The target is the peptidoglycan-binding protein LysM from Flavobacteriales, possibly a single domain of it.

Target sequence: MKNQLVVASLAFSAMVLGTRYAHGQETAPTTANINLADVISIDAGSVAKDGEVNFYYNTAEDYQTTQIITIANSLIVTSAKEFDIKVRSGGKDFENGENTIPVKVLTITAKGGSMEGNKESIKIGQSDKKLVRKAPYGSKLTLDLDYEIDGKDASKDILGKPSGTYTQTVTYTASAS

Starting minibinder: MEIITDIKIQQNPAPSPKEGESFEYEYRYKKGNYLIINKVRISRDKDGKIRREILDRKKEELL

This is the structural model for those sequences.
């Protein structure tokens, strides 16, 4: 009985091996490789793209009034790693010829969007400051921005300046944490 | 890997809403070979703050 089971097992083993070979002969395995590169990119959303942020001061009351400009989907980041977003001004002052308004009147606040992480409110200066810290990795992560000039800063640093347009840039960068 | 945004402070004229008032207006400017057309909602909230939201931005090529 055990010898026939051993023989049947050998024949069954040969049939199983043949089945495995026949099964394997019907499959032609191909090596698939996934090649990963560290990537981080930053873009502007459609509303923010090619646009300006414009503050207007028309009446005496305006210089006493906090003004906030919201641009949804201002930044769009794709990153393979946890990342930070930093912001800096292009210079010390908003400039209108030789007339100046200090950039520190401007506060930028990160909020909303699909991007997570520690979202900050930053009084602008020439040195990079972290606007978002430790944002989790992801694809096409969006961030809304508020641009704010407080009424106290406007009455202190904007009121009494020669009329015209005062211009400065801010620069956003994304980098792995 | 950077985004640069222009920020302008101008001393004339957009409408200034009264407390609780909200309305939309259009603002246009030239940038390079394009006309940039913004639709803006402006409001004054209960705290007296002026809030602007850029609802839409279009650009049209200038000849």
């Amino acid at each position: 009985m055990k010898n026939q089971l051993v023989v049947a097992s050998l024949a069954f083993s040969a049939m199983v091996l043949g089945t495995r070979y026949a099964h394997g002969q019907e499959t032609a395995p191909t090596t698939a490789n996934i090649n990963l590169a560290d990537v981080i990119s930053i873009d502007a959303g459609s509303v923010a793209k090619d646009g300006e942020v414009n503050f207007y001061y028309n009446t005496a009351e305006d210089y006493q009034t906090t003004q906030i400009i919201t641009i949804a989907n201002s930044l769009i980041v794709t990153s393979a790693k946890e990342f930070d977003i930093k912001v800096r001004s292009g210079g010390k002052d908003f400039e209108n010829g030789e007339n100046t308004i200090p950039v520190k009147v401007l506060t930028i606040t990160a909020k909303g969007g699909s991007m997570e992480g520690n979202k900050e409110s930053i009084k602008i200066g020439q040195s990079d400051k972290k606007l978002v810290r430790k944002a989790p990795y992801g694809s096409k992560l969006t961030l809304d921005l508020d641009y704010e000039i407080d009424g106290k800063d406007a009455s202190k640093d904007i009121l009494g300046k020669p009329s015209g347009t005062y211009t400065q840039t801010v620069t956003y960068t994304a980098s792995a944490s | 890997m950077e985004i640069i945004t222009d920020i302008k402070i101008q001393q004339n004229p957009a409408p200034s809403p009264k407390e609780g008032e909200s309305f939309e207006y259009e603002y246009r400017y030239k940038k390079g070979n394009y006309l940039i057309i913004n639709k803006v909602r402006i409001s004054r909230d209960k705290d007296g703050k002026i809030r602007r939201e850029i609802l839409d931005r279009k650009k049209e090529e200038l000849l």

Every structure and every change in binding described here comes from prediction, and none from measurement.

What happens when Q11, at the end of the binder's first strand, becomes tyrosine? Q11Y is predicted to be tolerated, ranking about level with the start. The glutamine hydrogen-bonds to the target's Y63 and to the backbone of S163 and G164, whereas the tyrosine only rests against S163. The contacts do not explain why that loss costs nothing. The starting design remains the reference, the design against which each step is judged.

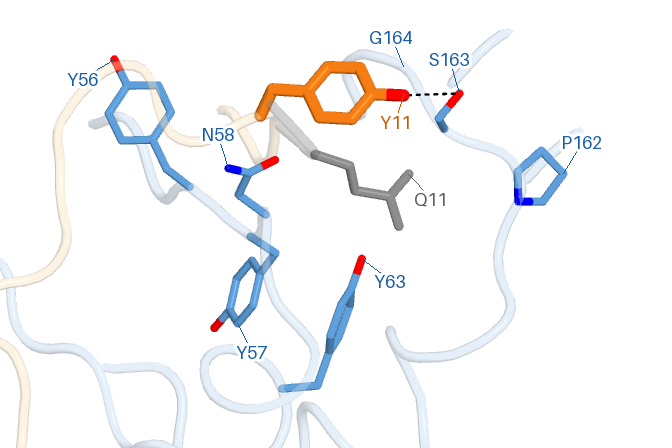
Q11Y near the target's Y63, S163 and G164, with the old side chain in gray, the new one in orange and target residues in blue. Each close-up shows one of several predicted models, with close polar atoms joined by dashes; the discussion ignores those that don't recur across predictions.

How does the binder respond to Q10Y/I54L, in its first and fourth strands? The pair ranks worse and is dropped. In the reference, Q10 hydrogen-bonds to the target's N54 and pairs its backbone with F55 and Y57, while I54 lies against the target's V47 and I71. The variant cannot be placed on the target with confidence, so neither substitution can be singled out.

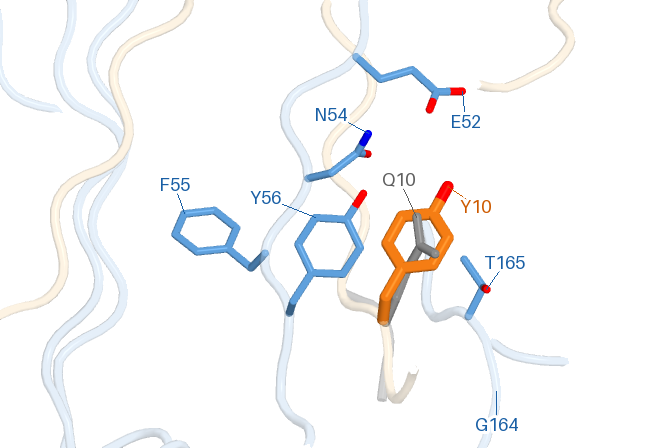
Q10Y beside the target's N54, F55, Y56 and T165.

What about a shorter amide at position 10 and a proline in the following loop, Q10N/A14P? This design is predicted to bind more weakly and is set aside. The asparagine keeps the bond to the target's N54 and adds bonds to T165 and the backbone of F55. The proline, like the alanine, touches the target's Y56 and makes a backbone hydrogen bond to N58. Extra hydrogen bonds in a model evidently do not guarantee a higher rank.

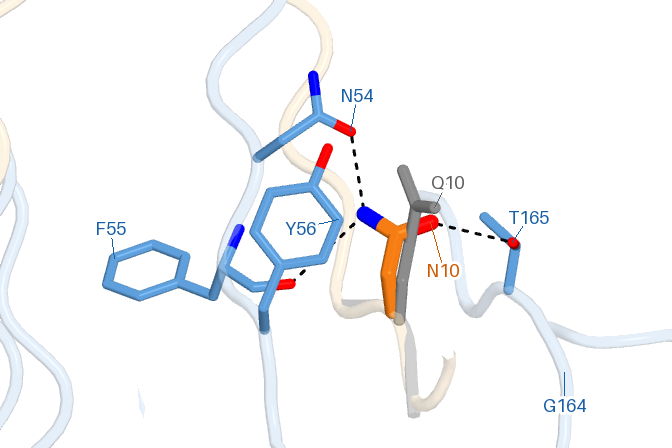
Q10N among the target's N54, F55, Y56 and T165.

And A14P by itself? It ranks lower too, leaving the reference unchanged. The proline still meets the target's Y56, but the backbone bond to N58 is absent. Since that bond survives in the previous step, a likelier common cause is that proline's ring restricts the loop unfavorably.

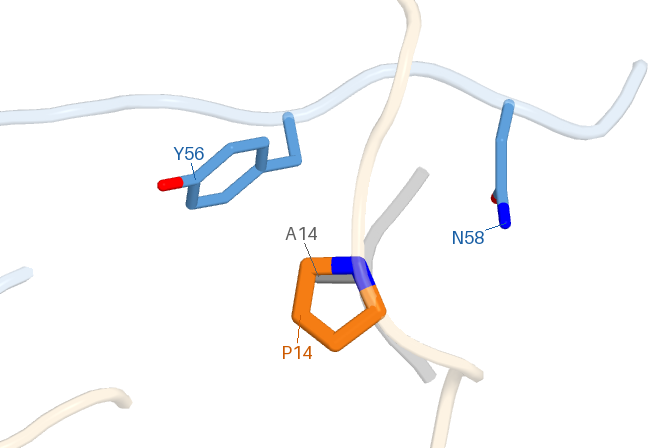
A14P next to the target's Y56 and N58.

What does P13E do, one position earlier in that loop? It is predicted to boost binding and becomes the reference. The proline only grazes the target's N58, while the glutamate forms a backbone hydrogen bond with it. Elsewhere, the binder's Y27 comes against the target's N54, and the binder's I54 against I69. The new charge finds no partner, so the benefit may come partly from a freer backbone.

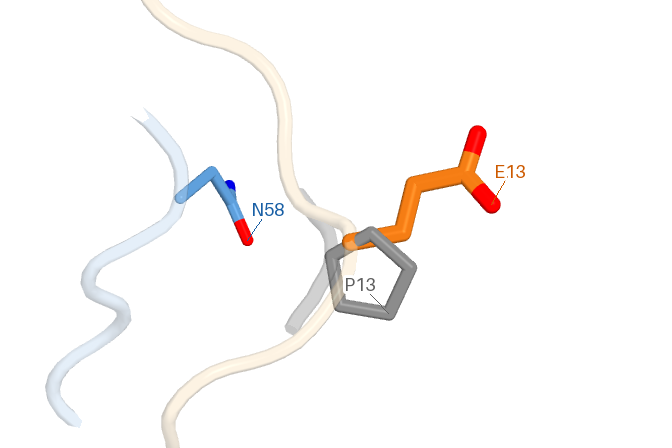
P13E with the target's N58.

How does Q11Y fare with E13 in place? Now it is predicted to be advantageous, and it is carried forward. The tyrosine gives up glutamine's hydrogen bonds to the target's Y63, K161 and S163, but nestles among Y63, I158, S163 and Y166 and bonds to the backbone of I158. The binder's N12 pairs with the target's Y57, although E13 and A14 lose their backbone bonds to N58. Removing P13 plausibly lets the ring reach this largely aromatic and hydrophobic pocket. A substitution's value can depend on its neighbors.

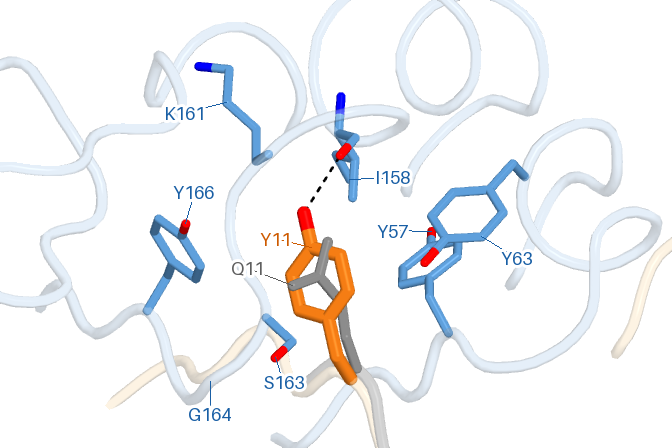
Q11Y among the target's Y63, I158, S163, G164 and Y166.

What follows from E13P/R52Y, which restores the proline and alters the fourth strand? The design ranks far worse and is discarded. Y52 keeps the backbone pairing with the target's I68 and T70 and touches I69, but lacks arginine's hydrogen bond to Q67. The binder's Y11 also withdraws from the target's Y63 and I158. That fits the idea that P13 keeps the ring out of its pocket, though the two substitutions are not separated here.

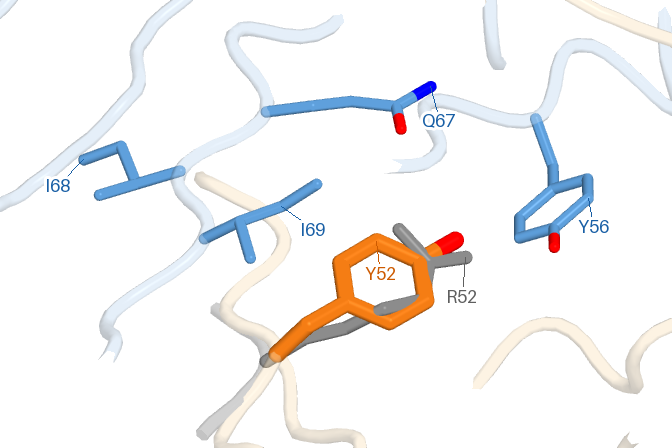
R52Y near the target's Y56, Q67, I68 and I69.

Suppose two peripheral positions take branched, nonpolar side chains, as in E13I/L55V? The pair is predicted to be severely damaging and is not kept. In the reference, E13 only brushes the target's N58, and L55 hardly reaches V47. No reliable bound arrangement emerges for the variant, and such faint contacts do not account for so large a drop.

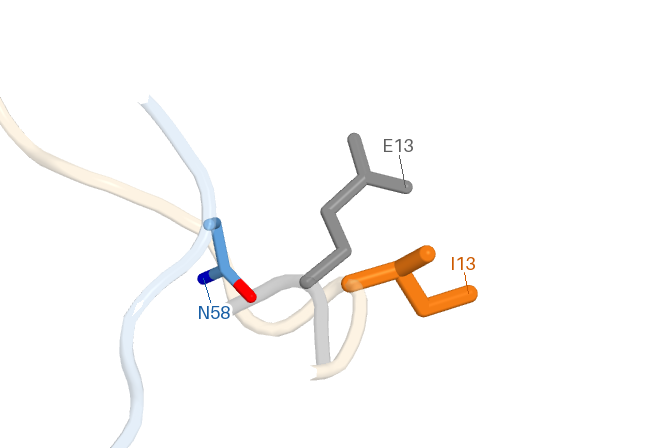
E13I beside the target's N58.

Does the length of the acid at position 13 matter, as tested by E13D? The shorter residue is predicted to diminish binding, so E13 stays. Both side chains make only marginal contact with the target's N58, and the binder's N12 even gains a backbone bond to it. The contacts leave the result unexplained, but negative charge alone is apparently not enough.

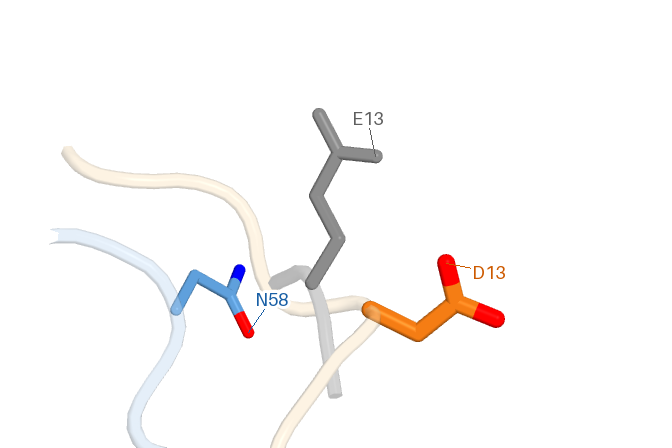
E13D alongside the target's N58.

What is the effect of I3K, near the start of the first strand? It ranks far lower and is rejected. The isoleucine sits among the target's I42, D43, A44, L75 and Y172. Lysine retains the backbone pairing with Y172 but loses the close fit against that residue and D43, and it forms no salt bridge. An unpaired charge in this mostly hydrophobic site is the probable cost.

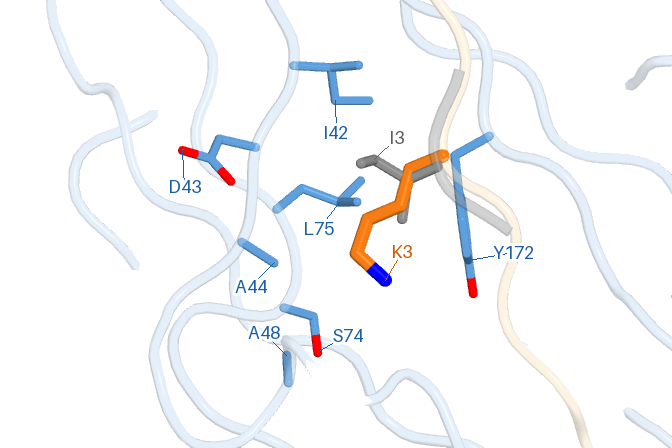
I3K amid the target's I42, D43, A44, L75 and Y172.

How does arginine compare with tyrosine at position 11? Y11R is predicted to bind much more weakly, and the tyrosine is retained. Arginine hydrogen-bonds to the target's Y63 and touches S163, but no longer engages I158, Y166 or the backbone of G164. The binder's N12 also loses its pairing with the target's Y57. The pocket seems to favor a seated ring over a flexible polar chain.

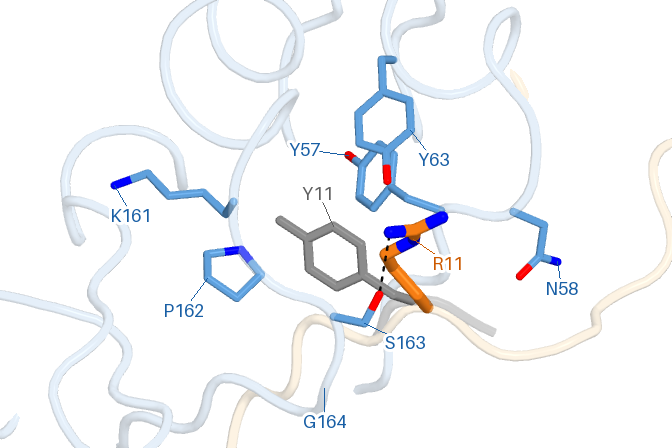
Y11R near the target's Y63, K161, S163 and G164.

What comes of I4Q/N12E, one in the first strand and one just beyond it? The pair ranks better and becomes the reference. Q4 lies across the target's T169 and T171 as the isoleucine does, and adds a hydrogen bond to T171, a natural match of amide and hydroxyl. E12 keeps asparagine's contact with the target's Y56 and backbone pairing with Y57. The binder's M1 and D6 also gain bonds to the target's A174 and T169, respectively. This step alone cannot divide the credit.

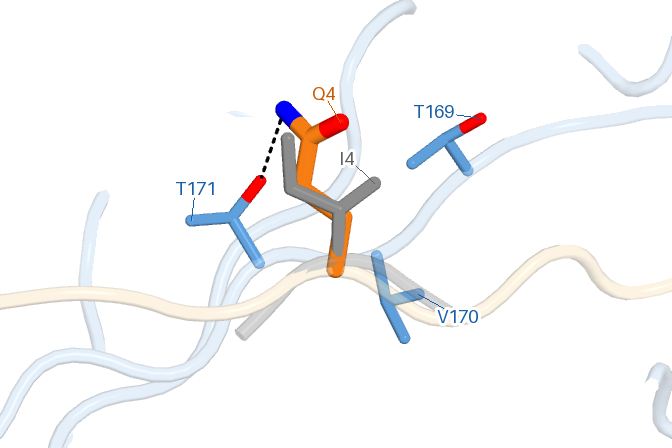
I4Q against the target's T169, V170 and T171.

Where does I9L/R52Y lead? It is predicted to diminish binding sharply and is dropped. The binder's I9 reaches into a hydrophobic pocket formed by the target's Y57, F94, I101, I149 and I158. Leucine trades Y57 for F55 and Y166, and the binder's E12 loses its backbone pairing with Y57. Y52 again lacks the bond to the target's Q67. Either substitution could be responsible.

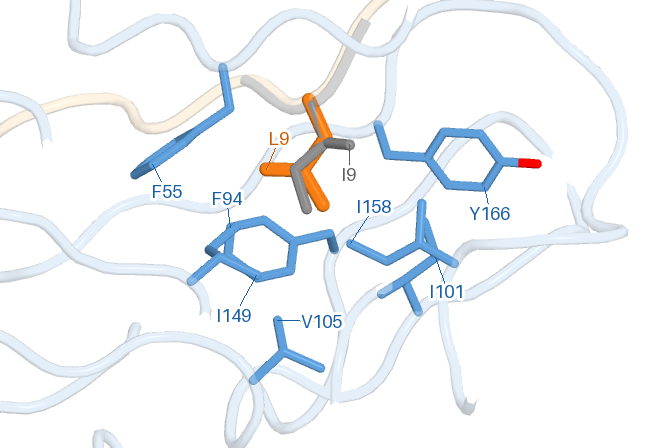
I9L surrounded by the target's F55, F94, I101, I149, I158 and Y166.

And if the leucine has a different companion, in I9L/E12N? This also ranks far lower, and the reference holds. L9 picks up the target's F55 but loses both Y57 and I158. N12 bonds through its backbone to the target's N58 instead of Y57, and the binder's A14 leaves Y56. Both the pocket and the loop shift, so the cause remains ambiguous.

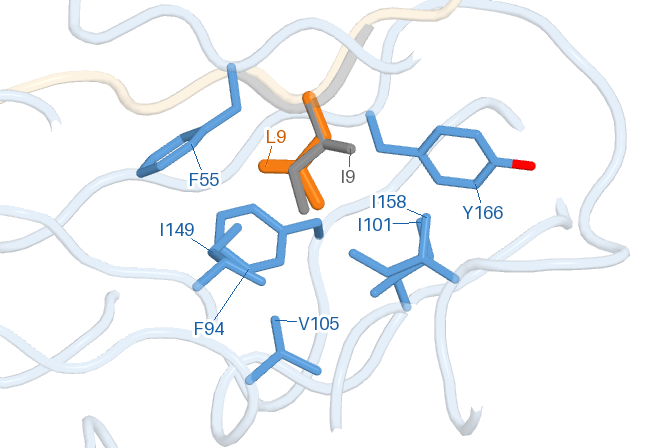
I9L with the target's F55, F94, I101, I149 and I158.

What if two polar residues of the first strand turn hydrophobic, with Q4I/K8L? The result is predicted to be strongly damaging and is not adopted. I4 cannot hydrogen-bond to the target's T171. L8 preserves the backbone pairing with the target's V53 and F55 but forfeits lysine's salt bridge to E52. The bonds from the binder's M1 and D6 to A174 and T169 vanish as well. This threonine-rich, partly acidic face probably prefers polar partners, though neither substitution is isolated.

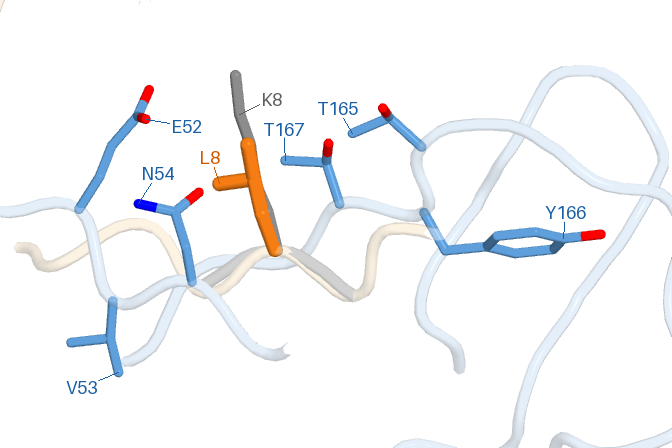
K8L close to the target's E52, N54, T165 and T167.

What does I9L do alone? It is predicted to bind far more weakly, so isoleucine stays. Leucine still meets the target's F94, I101 and I149 and adds Y166, but lets go of Y57 and I158, while the binder's E12 unpairs from Y57. The two residues are isomers, which points to shape: isoleucine branches nearer the backbone, favors strands and presumably fits this pocket better. This substitution could by itself account for the drops in both earlier pairs containing it.

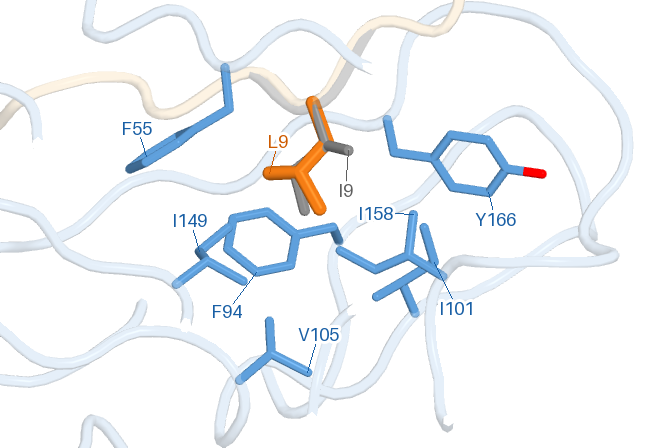
I9L among the target's F94, I101, I149, I158 and Y166.

And E12N alone? It ranks far worse, so E12 is kept. The asparagine still touches the target's Y56 but loses the backbone pairing with Y57, and the binder's E13 slips away from N58. With Q4 present, then, glutamate matters greatly, which suggests it contributes to the gain from I4Q/N12E. The contacts do not reveal why, since asparagine makes the same pairing in an earlier reference.

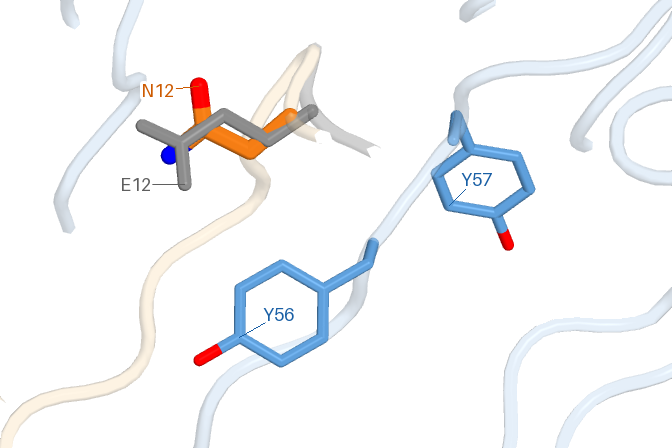
E12N beside the target's Y56 and Y57.

How do adjacent leucines behave, in K8L/I9L? They are predicted to be highly damaging and are not carried forward. L8 lacks the salt bridge to the target's E52, and L9 loses Y57, I149 and I158 while gaining F55 and Y166. The disturbance spreads along the strand, as Q10 loses its bond to the target's N54 and Y11 leaves Y63 and I158. Because I9L alone ranks far lower, the share due to K8L is unknown.

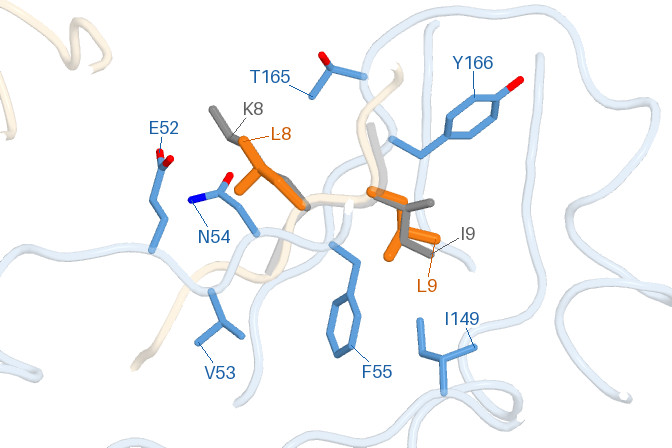
K8L/I9L with the target's E52, F55, I149, T165 and Y166.

The best design overall carries I4Q/Q11Y/N12E/P13E. It ranks far higher than the start, and its interface is predicted with confidence.

Final sequence: MEIQTDIKIQYEEAPSPKEGESFEYEYRYKKGNYLIINKVRISRDKDGKIRREILDRKKEELL

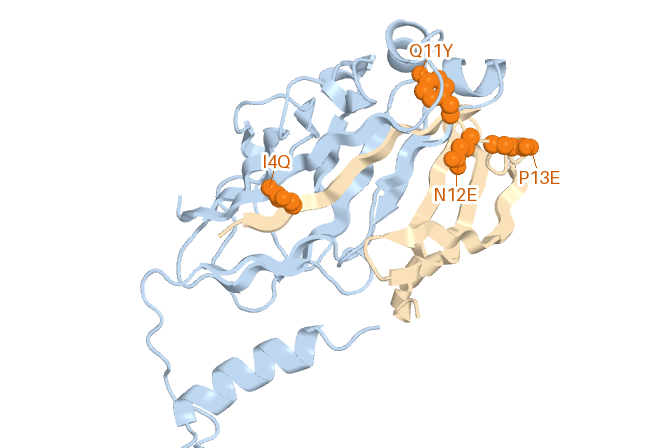
The whole final complex, with the target in pale blue, the binder in pale orange and the side chains that differ from the start as orange spheres.

What, then, does this target want? The predictions favor a first strand that pairs with target backbone on both sides, along V53 to Y57 and G164 to A174. Its hydrophobic face carries I3, I7 and I9. The substitutions support isoleucine at positions 3 and 9, while the role of I7, against the target's F55, F94 and Y147, rests on modelled contacts alone. Tyrosine is favored at position 11, where it settles among the target's Y63, I158 and Y166, followed by glutamates at 12 and 13.

On the strand's other face, the best design offers polar side chains: Q4 to the target's T171, K8 to E52 and Q10 to N54. Its fourth strand pairs with the target's T66 to T70, with R52 bonding to Q67. These residues are changed only in pairs, so their individual importance is less certain.

The predictions disfavor lysine at position 3, leucine at 9, arginine at 11, asparagine at 12 when Q4 is present, aspartate at 13, and proline at 13 or 14. Above all, they favor side chains whose shape fits the target's hydrophobic pockets, followed by a loop that lets them settle there.